# Refining a nanobody against protein-L-isoaspartate carboxylmethyltransferase

The surface this nanobody covers on its target, protein-L-isoaspartate carboxylmethyltransferase, is a stretch of strands and adjoining loops, with hydrophobic side chains set among polar and acidic ones. All structures and binding outcomes here are computed, not measured.

Target sequence: MSYRTKALLEEWVREFQTEGHQVAGALEVIAQDGSDGSDTGLVVVRLESISNDLYMQPVAIGNPHWEVTIVPFEADLVLSPQELLALNAELAITAALCTFLEHKSQEHDDQVQRERSG

Starting nanobody: QVQLVESGGGLVQAGGSLRLSCAVSGRTSSIGIVGWFRQAPGKEREFVAGIHWRGDSTYVADSAKGRFTISRDNAKNSVYLQMDSLKPEDTALYYCAASRFNIILARLPEKLYYYWGQGTQVTVSS

The two are predicted to dock like this:
Amino acid sequence: MSYRTKALLEEWVREFQTEGHQVAGALEVIAQDGSDGSDTGLVVVRLESISNDLYMQPVAIGNPHWEVTIVPFEADLVLSPQELLALNAELAITAALCTFLEHKSQEHDDQVQRERSG
Amino acid sequence: QVQLVESGGGLVQAGGSLRLSCAVSGRTSSIGIVGWFRQAPGKEREFVAGIHWRGDSTYVADSAKGRFTISRDNAKNSVYLQMDSLKPEDTALYYCAASRFNIILARLPEKLYYYWGQGTQVTVSS
Repeated sequence: MSYRTKALLEEWVREFQTEGHQVAGALEVIAQDGSDGSDTGLVVVRLESISNDLYMQPVAIGNPHWEVTIVPFEADLVLSPQELLALNAELAITAALCTFLEHKSQEHDDQVQRERSG
Repeated sequence: QVQLVESGGGLVQAGGSLRLSCAVSGRTSSIGIVGWFRQAPGKEREFVAGIHWRGDSTYVADSAKGRFTISRDNAKNSVYLQMDSLKPEDTALYYCAASRFNIILARLPEKLYYYWGQGTQVTVSS
């Protein structure tokens, strides 16, 4: 995966939201530009339906594929059916966002390769 | 439900070494990353080094790279910061912190660390 800035990742997240995908919880892009200039990408979702977070990142440095992690709970999660339905809706949007970021990452890599070859 | 206790701080001359310890107790199954932060007088708290709680991957901040080493002892549920070639600008209150995030790099912004110790003072004299 080619290097991308925090600002570019923020733009991709805004593009996703503009396409009519409403994320109920708070989204935050976290800078992951390490000391060696590597950028893994990190997007944190603070879920609204439960008091917990999830995050998404590339599966490895330089890999255009992304993965989602649900932060470990400190205790059992007990939900009413209505709360479970709200969580399901949030997770569906989260999966769509992760898929979108994966596609944008692949497109970005392709564009960078063409510019270096051209 | 996770407790962190730092120890090993003190007064040392420039060029010297110290080893900080962070004893971790409580419900450690939820911990992904343990890190060290420091806060010098009049400055914001800054990241120093991090290590995955399960695994040996580490990350050391540029200001400390080559001088500080972070490690873990599974048998003692402890994380260590070995500080060599100390400089007066390393003078700070050093904090151990833990996060439930387990990302690729063993480094997170301060706001994503859930548990904090009380801090241990390191003073480096010129």

Most starting contacts come from the binder's third complementarity-determining loop, CDR3, with a few from CDR1, CDR2 and the framework. Each step makes substitutions in the incumbent, the best binder so far.

1. In CDR3, I104 makes a backbone hydrogen bond to target Q57 and rests against Q57, A60 and I61, while binder R107 grazes target Q32 and G34. What verdict would you give I104S with R107L? Unfavourable: predicted binding goes down, and the incumbent stays. L107 settles against target Q32 and binder R100 gains a hydrogen bond to target N52, but S104 holds no lasting contact. This step alone cannot apportion the blame.

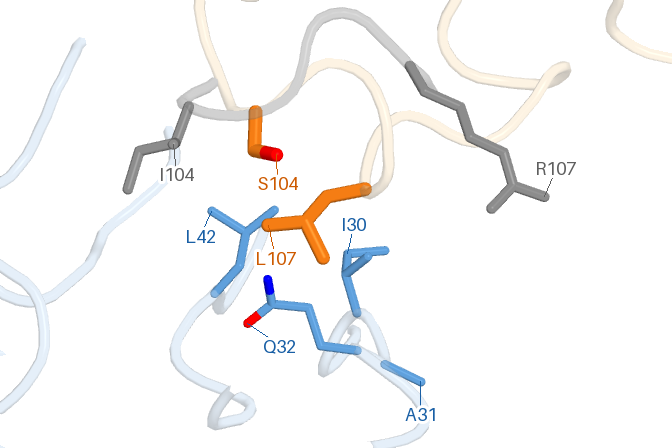
I104S and R107L near target I30, A31, Q32 and L42, with the old binder laid onto the new pose, old side chains gray, new ones orange and target residues blue. Each close-up shows one of several predicted models, with close polar atoms joined by dashes; a bond that most other predictions lack is treated as absent in the text.

2. R27, in CDR1, lies against target E74 and hydrogen-bonds to its backbone. F101, in CDR3, nestles among target V44, D53, Y55 and V71. How does binding shift, if at all, with R27F and F101V? The prediction shifts downward, and both are dropped. The variant cannot be placed reliably, so its contacts are unknown. Valine may be too small for this largely hydrophobic patch, though R27F could also contribute.

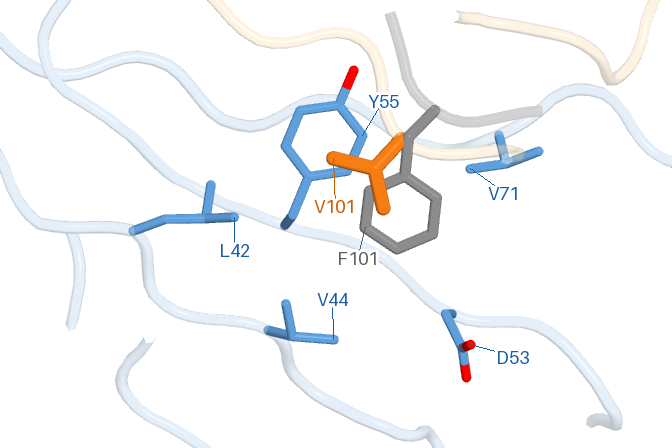
F101V beside target L42, V44, D53, Y55 and V71.

3. Binder F101 covers that same patch, while L105, also in CDR3, only brushes target Q32 and I61. Would F101V with L105F hurt the binder's grip? Yes, predicted binding is far weaker, and the incumbent stands. Again no dependable pose emerges. Suspicion falls on the shared F101V, although neither pair isolates it.

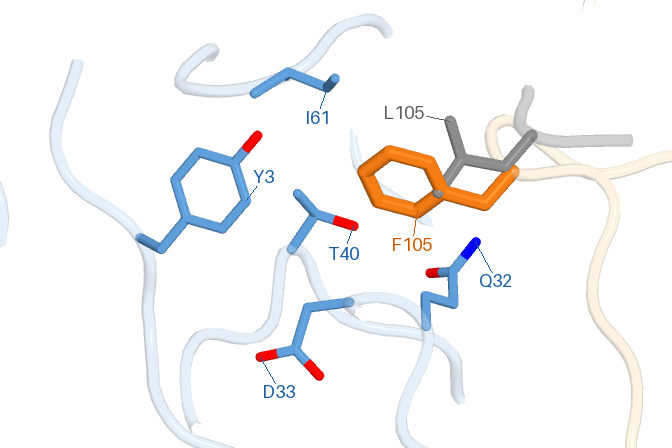
L105F beside target Y3, Q32, D33, T40 and I61.

4. Binder I104 touches target Q57, A60 and I61. What would you anticipate from I104S alone? Essentially no change in predicted binding, so isoleucine stays. Serine merely skims target Q32, which suggests that the isoleucine's contacts add little overall. The decline in step 1 therefore probably involves R107L, alone or in combination.

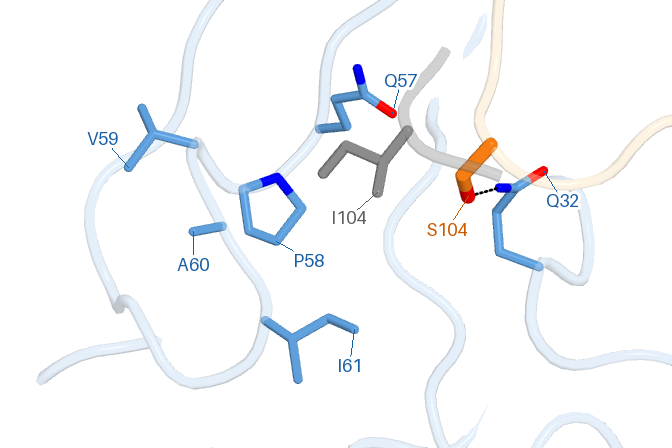
I104S beside target Q32, Q57, P58, V59, A60 and I61.

5. Does I104A, which trims the side chain lying against target Q57, A60 and I61 to a methyl group, weaken or strengthen the association? It is predicted to do neither, and is not kept. Alanine finds no stable partner, and binder R100 loses its salt bridge to target E74. The contacts do not explain why these losses are tolerated.

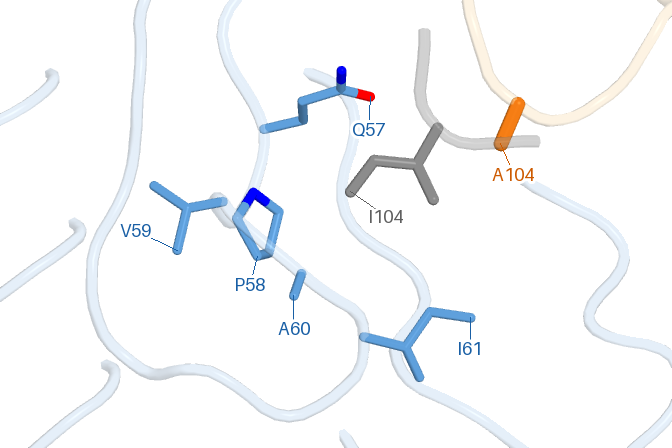
I104A beside target Q57, P58, V59, A60 and I61.

6. Binder R27 holds target E74, and L112, in CDR3, lightly touches target I30, V44 and R46. Which binds more strongly, the incumbent or the variant with R27H and L112S? The incumbent, by prediction, so it remains. H27 preserves the E74 contacts and S112 still grazes target I30 and R46, but binder R100 loses both its packing and its salt bridge with E74. That loss, or the removal of a hydrophobic leucine, may account for the decline.

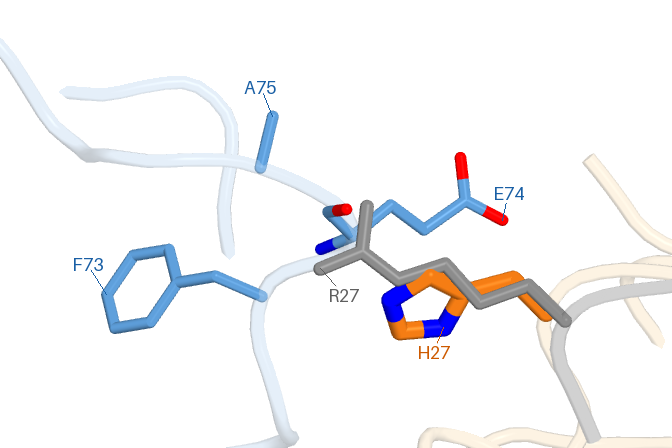
R27H beside target F73, E74 and A75.

7. S30, in CDR1, just reaches target P72, and K111, in CDR3, forms a salt bridge with target E28. What is your verdict on S30R with K111G? Neutral: computed binding is flat, and neither is adopted. R30 lies against target E74 and takes over the backbone hydrogen bond from binder R27. G111 gives up the salt bridge and only brushes target R46, while binder L105 gains a backbone hydrogen bond to target Q32. Gains and losses may cancel.

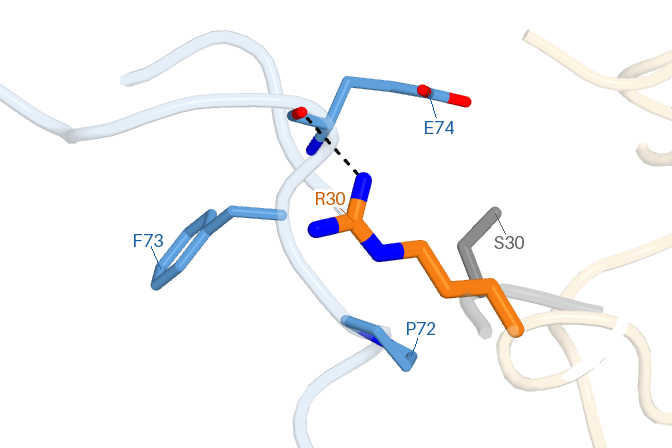
S30R beside target P72, F73 and E74.

8. N102, in CDR3, makes a backbone hydrogen bond to Y55 in a target strand. Which way, if any, does binding move with N102W? Sharply downward in the prediction, so asparagine stays. There is no trustworthy pose to inspect, but the bulky tryptophan plausibly cannot fit where the loop runs so close to the strand.

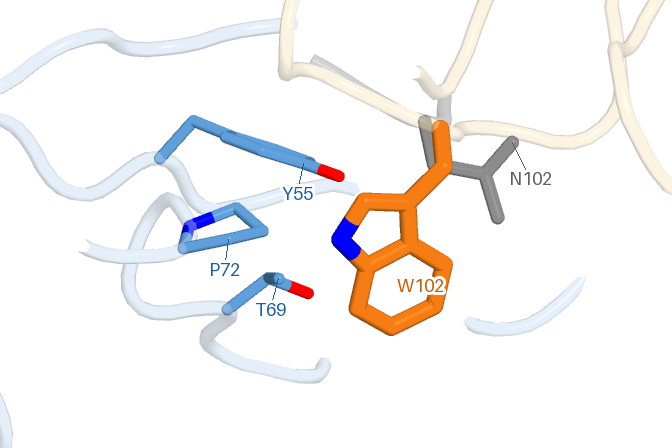
N102W, laid onto the earlier design's pose, beside target Y55, T69 and P72.

9. Binder I104 still sits against target Q57, A60 and I61. Would I104H loosen the binder's hold? No, it is predicted to improve it, and the variant becomes the incumbent. Histidine keeps the backbone hydrogen bond and packing with Q57 and adds a hydrogen bond to the backbone of target P58. Reaching P58, which isoleucine, serine and alanine do not, may be the advantage.

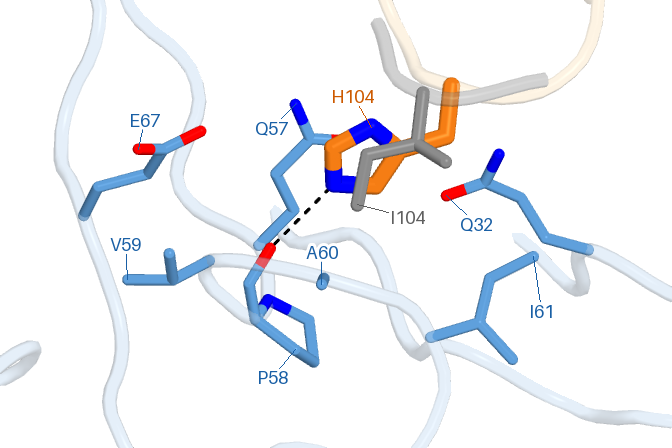
I104H beside target Q32, Q57, P58, V59, A60, I61 and E67.

10. Late in CDR3, Y114 and Y115 hydrogen-bond to target D53 and E74, respectively. What outcome would you expect from Y114F with Y115S? Essentially no change in modelled binding, so the incumbent continues. Neither new residue keeps a regular contact, while binder R100 comes to rest against target P72. Both tyrosine hydrogen bonds appear dispensable.

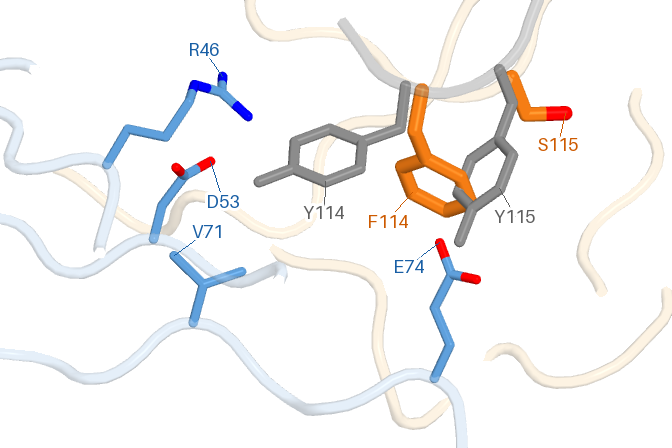
Y114F and Y115S beside target R46, D53, V71 and E74.

11. Binder S30 grazes target P72, and I103, in CDR3, leans on target L42 and Y55. Does S30I with I103P weaken or strengthen the association? It strengthens it in the prediction, and both are carried forward. The binder's new I30 presses against target P72, while P103 only skims target Q32, L42 and Q57. Elsewhere, binder Y59 meets target G34, binder H104 meets target I61, and binder R107 gains a backbone hydrogen bond to target Q32. Isoleucine may add hydrophobic contact and proline may stiffen the loop in a useful shape, but their effects are not separated.

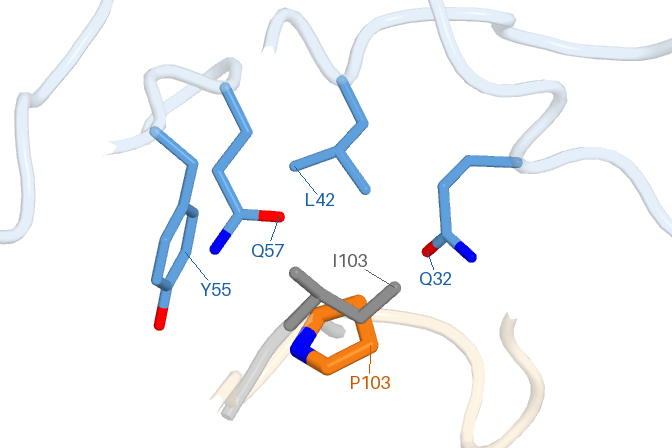
I103P beside target Q32, L42, Y55 and Q57.

12. Binder I30 now covers target P72, and binder F101 sits among target V44, D53, Y55 and V71. How would you rank I30S with F101W against the incumbent? The incumbent is predicted to bind more strongly, and is retained. Tryptophan keeps the phenylalanine's partners and adds target L42, but S30 scarcely reaches P72. Binder R100 regains its salt bridge to target E74, while binder Y59, R100 and Y114 lose contacts with target G34, N52 and D53, respectively. The larger ring may displace its neighbours, or the missing isoleucine may be the cost.

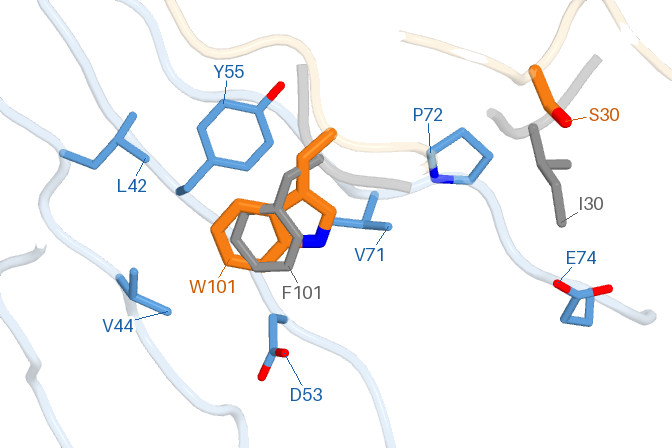
F101W and I30S beside target L42, V44, D53, Y55, V71, P72 and E74.

13. Binder Y115 hydrogen-bonds to target E74. How would you judge Y115L? Neutral: predicted binding is level, and tyrosine stays. Leucine makes no persistent contact, and the hydrogen bond from binder Y114 to target D53 also disappears. As in step 10, these bonds seem to matter little.

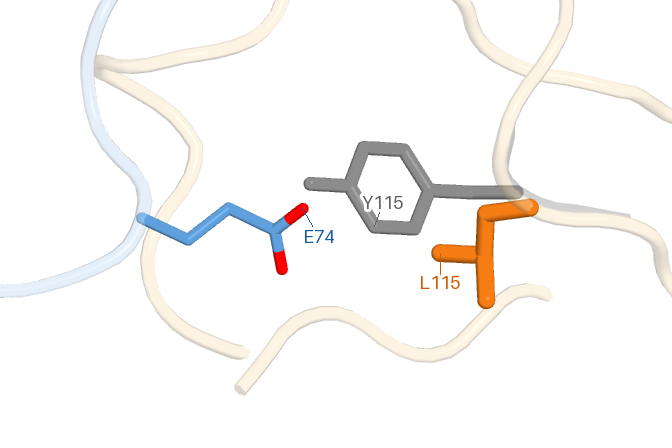
Y115L beside target E74.

14. Binder H104 now makes backbone hydrogen bonds to target Q32 and Q57, lies against Q57 and I61, and bonds to the backbone of P58. Does binding shift with H104M? Not appreciably in the prediction, so histidine remains. Methionine keeps the Q57 backbone bond and stretches along target P58, A60 and I61, while binder Y59 leaves target G34. Hydrophobic contact around P58 may compensate for the lost hydrogen bonds.

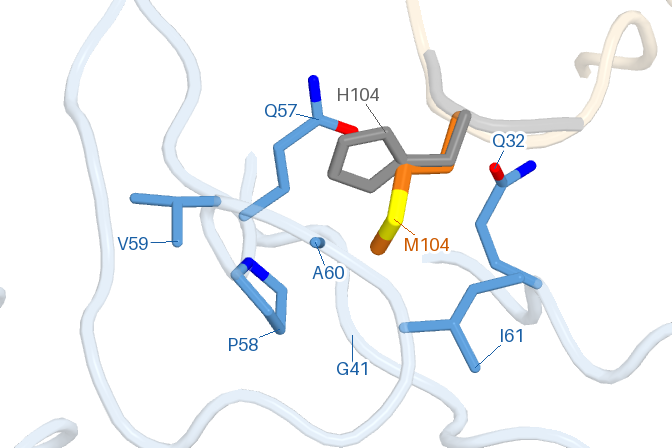
H104M beside target Q32, G41, Q57, P58, V59, A60 and I61.

15. Binder Y114 hydrogen-bonds to target D53. Would Y114D hurt the grip? No, predicted binding improves, and this variant becomes the incumbent. Yet aspartate has no consistent partner on the target, and binder R100 loses its hydrogen bond to target N52. The contacts do not explain the gain.

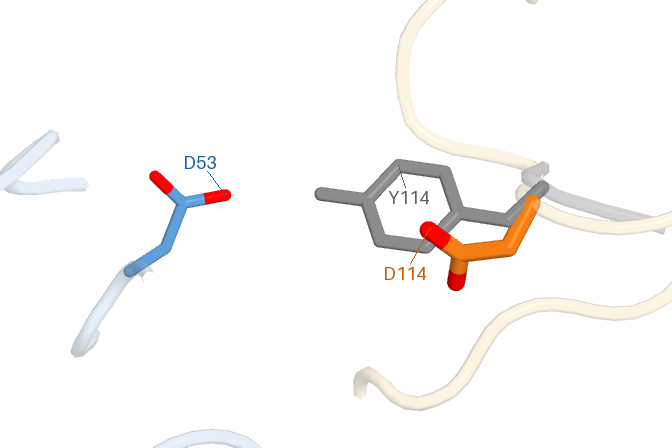
Y114D beside target D53.

16. Binder L105 now makes a backbone hydrogen bond to target Q32 and rests on Q32 and D33. What would you anticipate from L105I? Essentially no change in computed binding, so leucine stays. Isoleucine loses D33 but keeps both interactions with Q32, which are probably the ones that count.

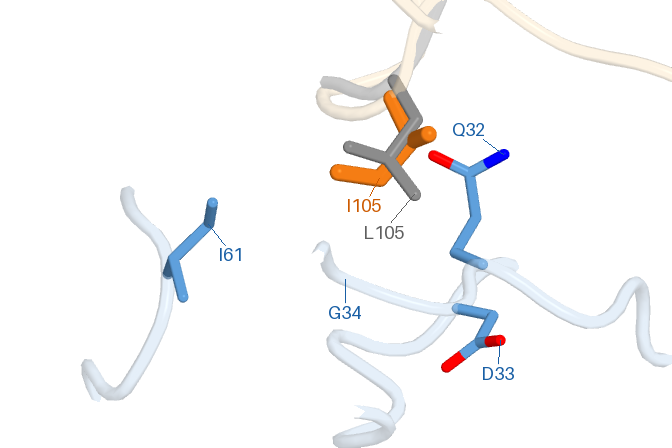
L105I beside target Q32, D33, G34 and I61.

The best design comes from step 15 and carries S30I, I103P, I104H and Y114D. It is predicted to bind far better than the starting nanobody, and its interface is modelled with confidence.

Final sequence: QVQLVESGGGLVQAGGSLRLSCAVSGRTSIIGIVGWFRQAPGKEREFVAGIHWRGDSTYVADSAKGRFTISRDNAKNSVYLQMDSLKPEDTALYYCAASRFNPHLARLPEKLYDYWGQGTQVTVSS

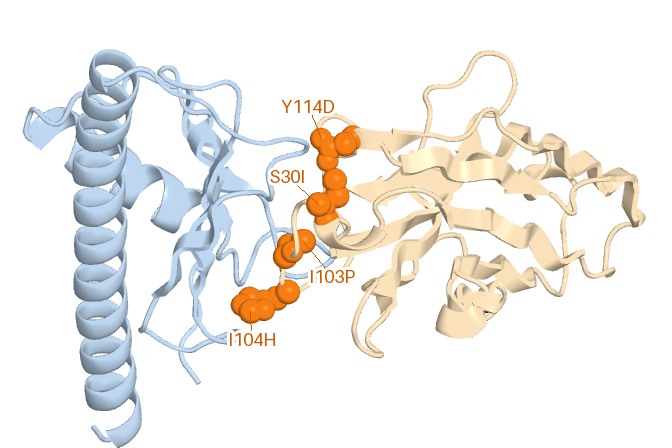
The whole final complex, with the target pale blue, the binder pale orange and the side chains of S30I, I103P, I104H and Y114D as orange spheres.

For this target, the predictions favour a CDR3 that makes backbone hydrogen bonds to target Y55, Q57 and Q32 through binder positions 102, 104, 105 and 107. They favour phenylalanine at binder 101, over target V44, Y55 and V71, and a side chain at binder 104 that reaches target P58, as histidine and methionine do. Binder I30 and P103 are favoured as a pair, and aspartate is preferred at 114 for reasons the contacts leave open. Binder 105 accepts leucine or isoleucine, and 115 tolerates change.

The predictions argue most directly against tryptophan at binder 102. Valine or tryptophan at 101, R107L, R27F, L105F, and R27H with L112S also call for caution, though each appears only in a paired substitution.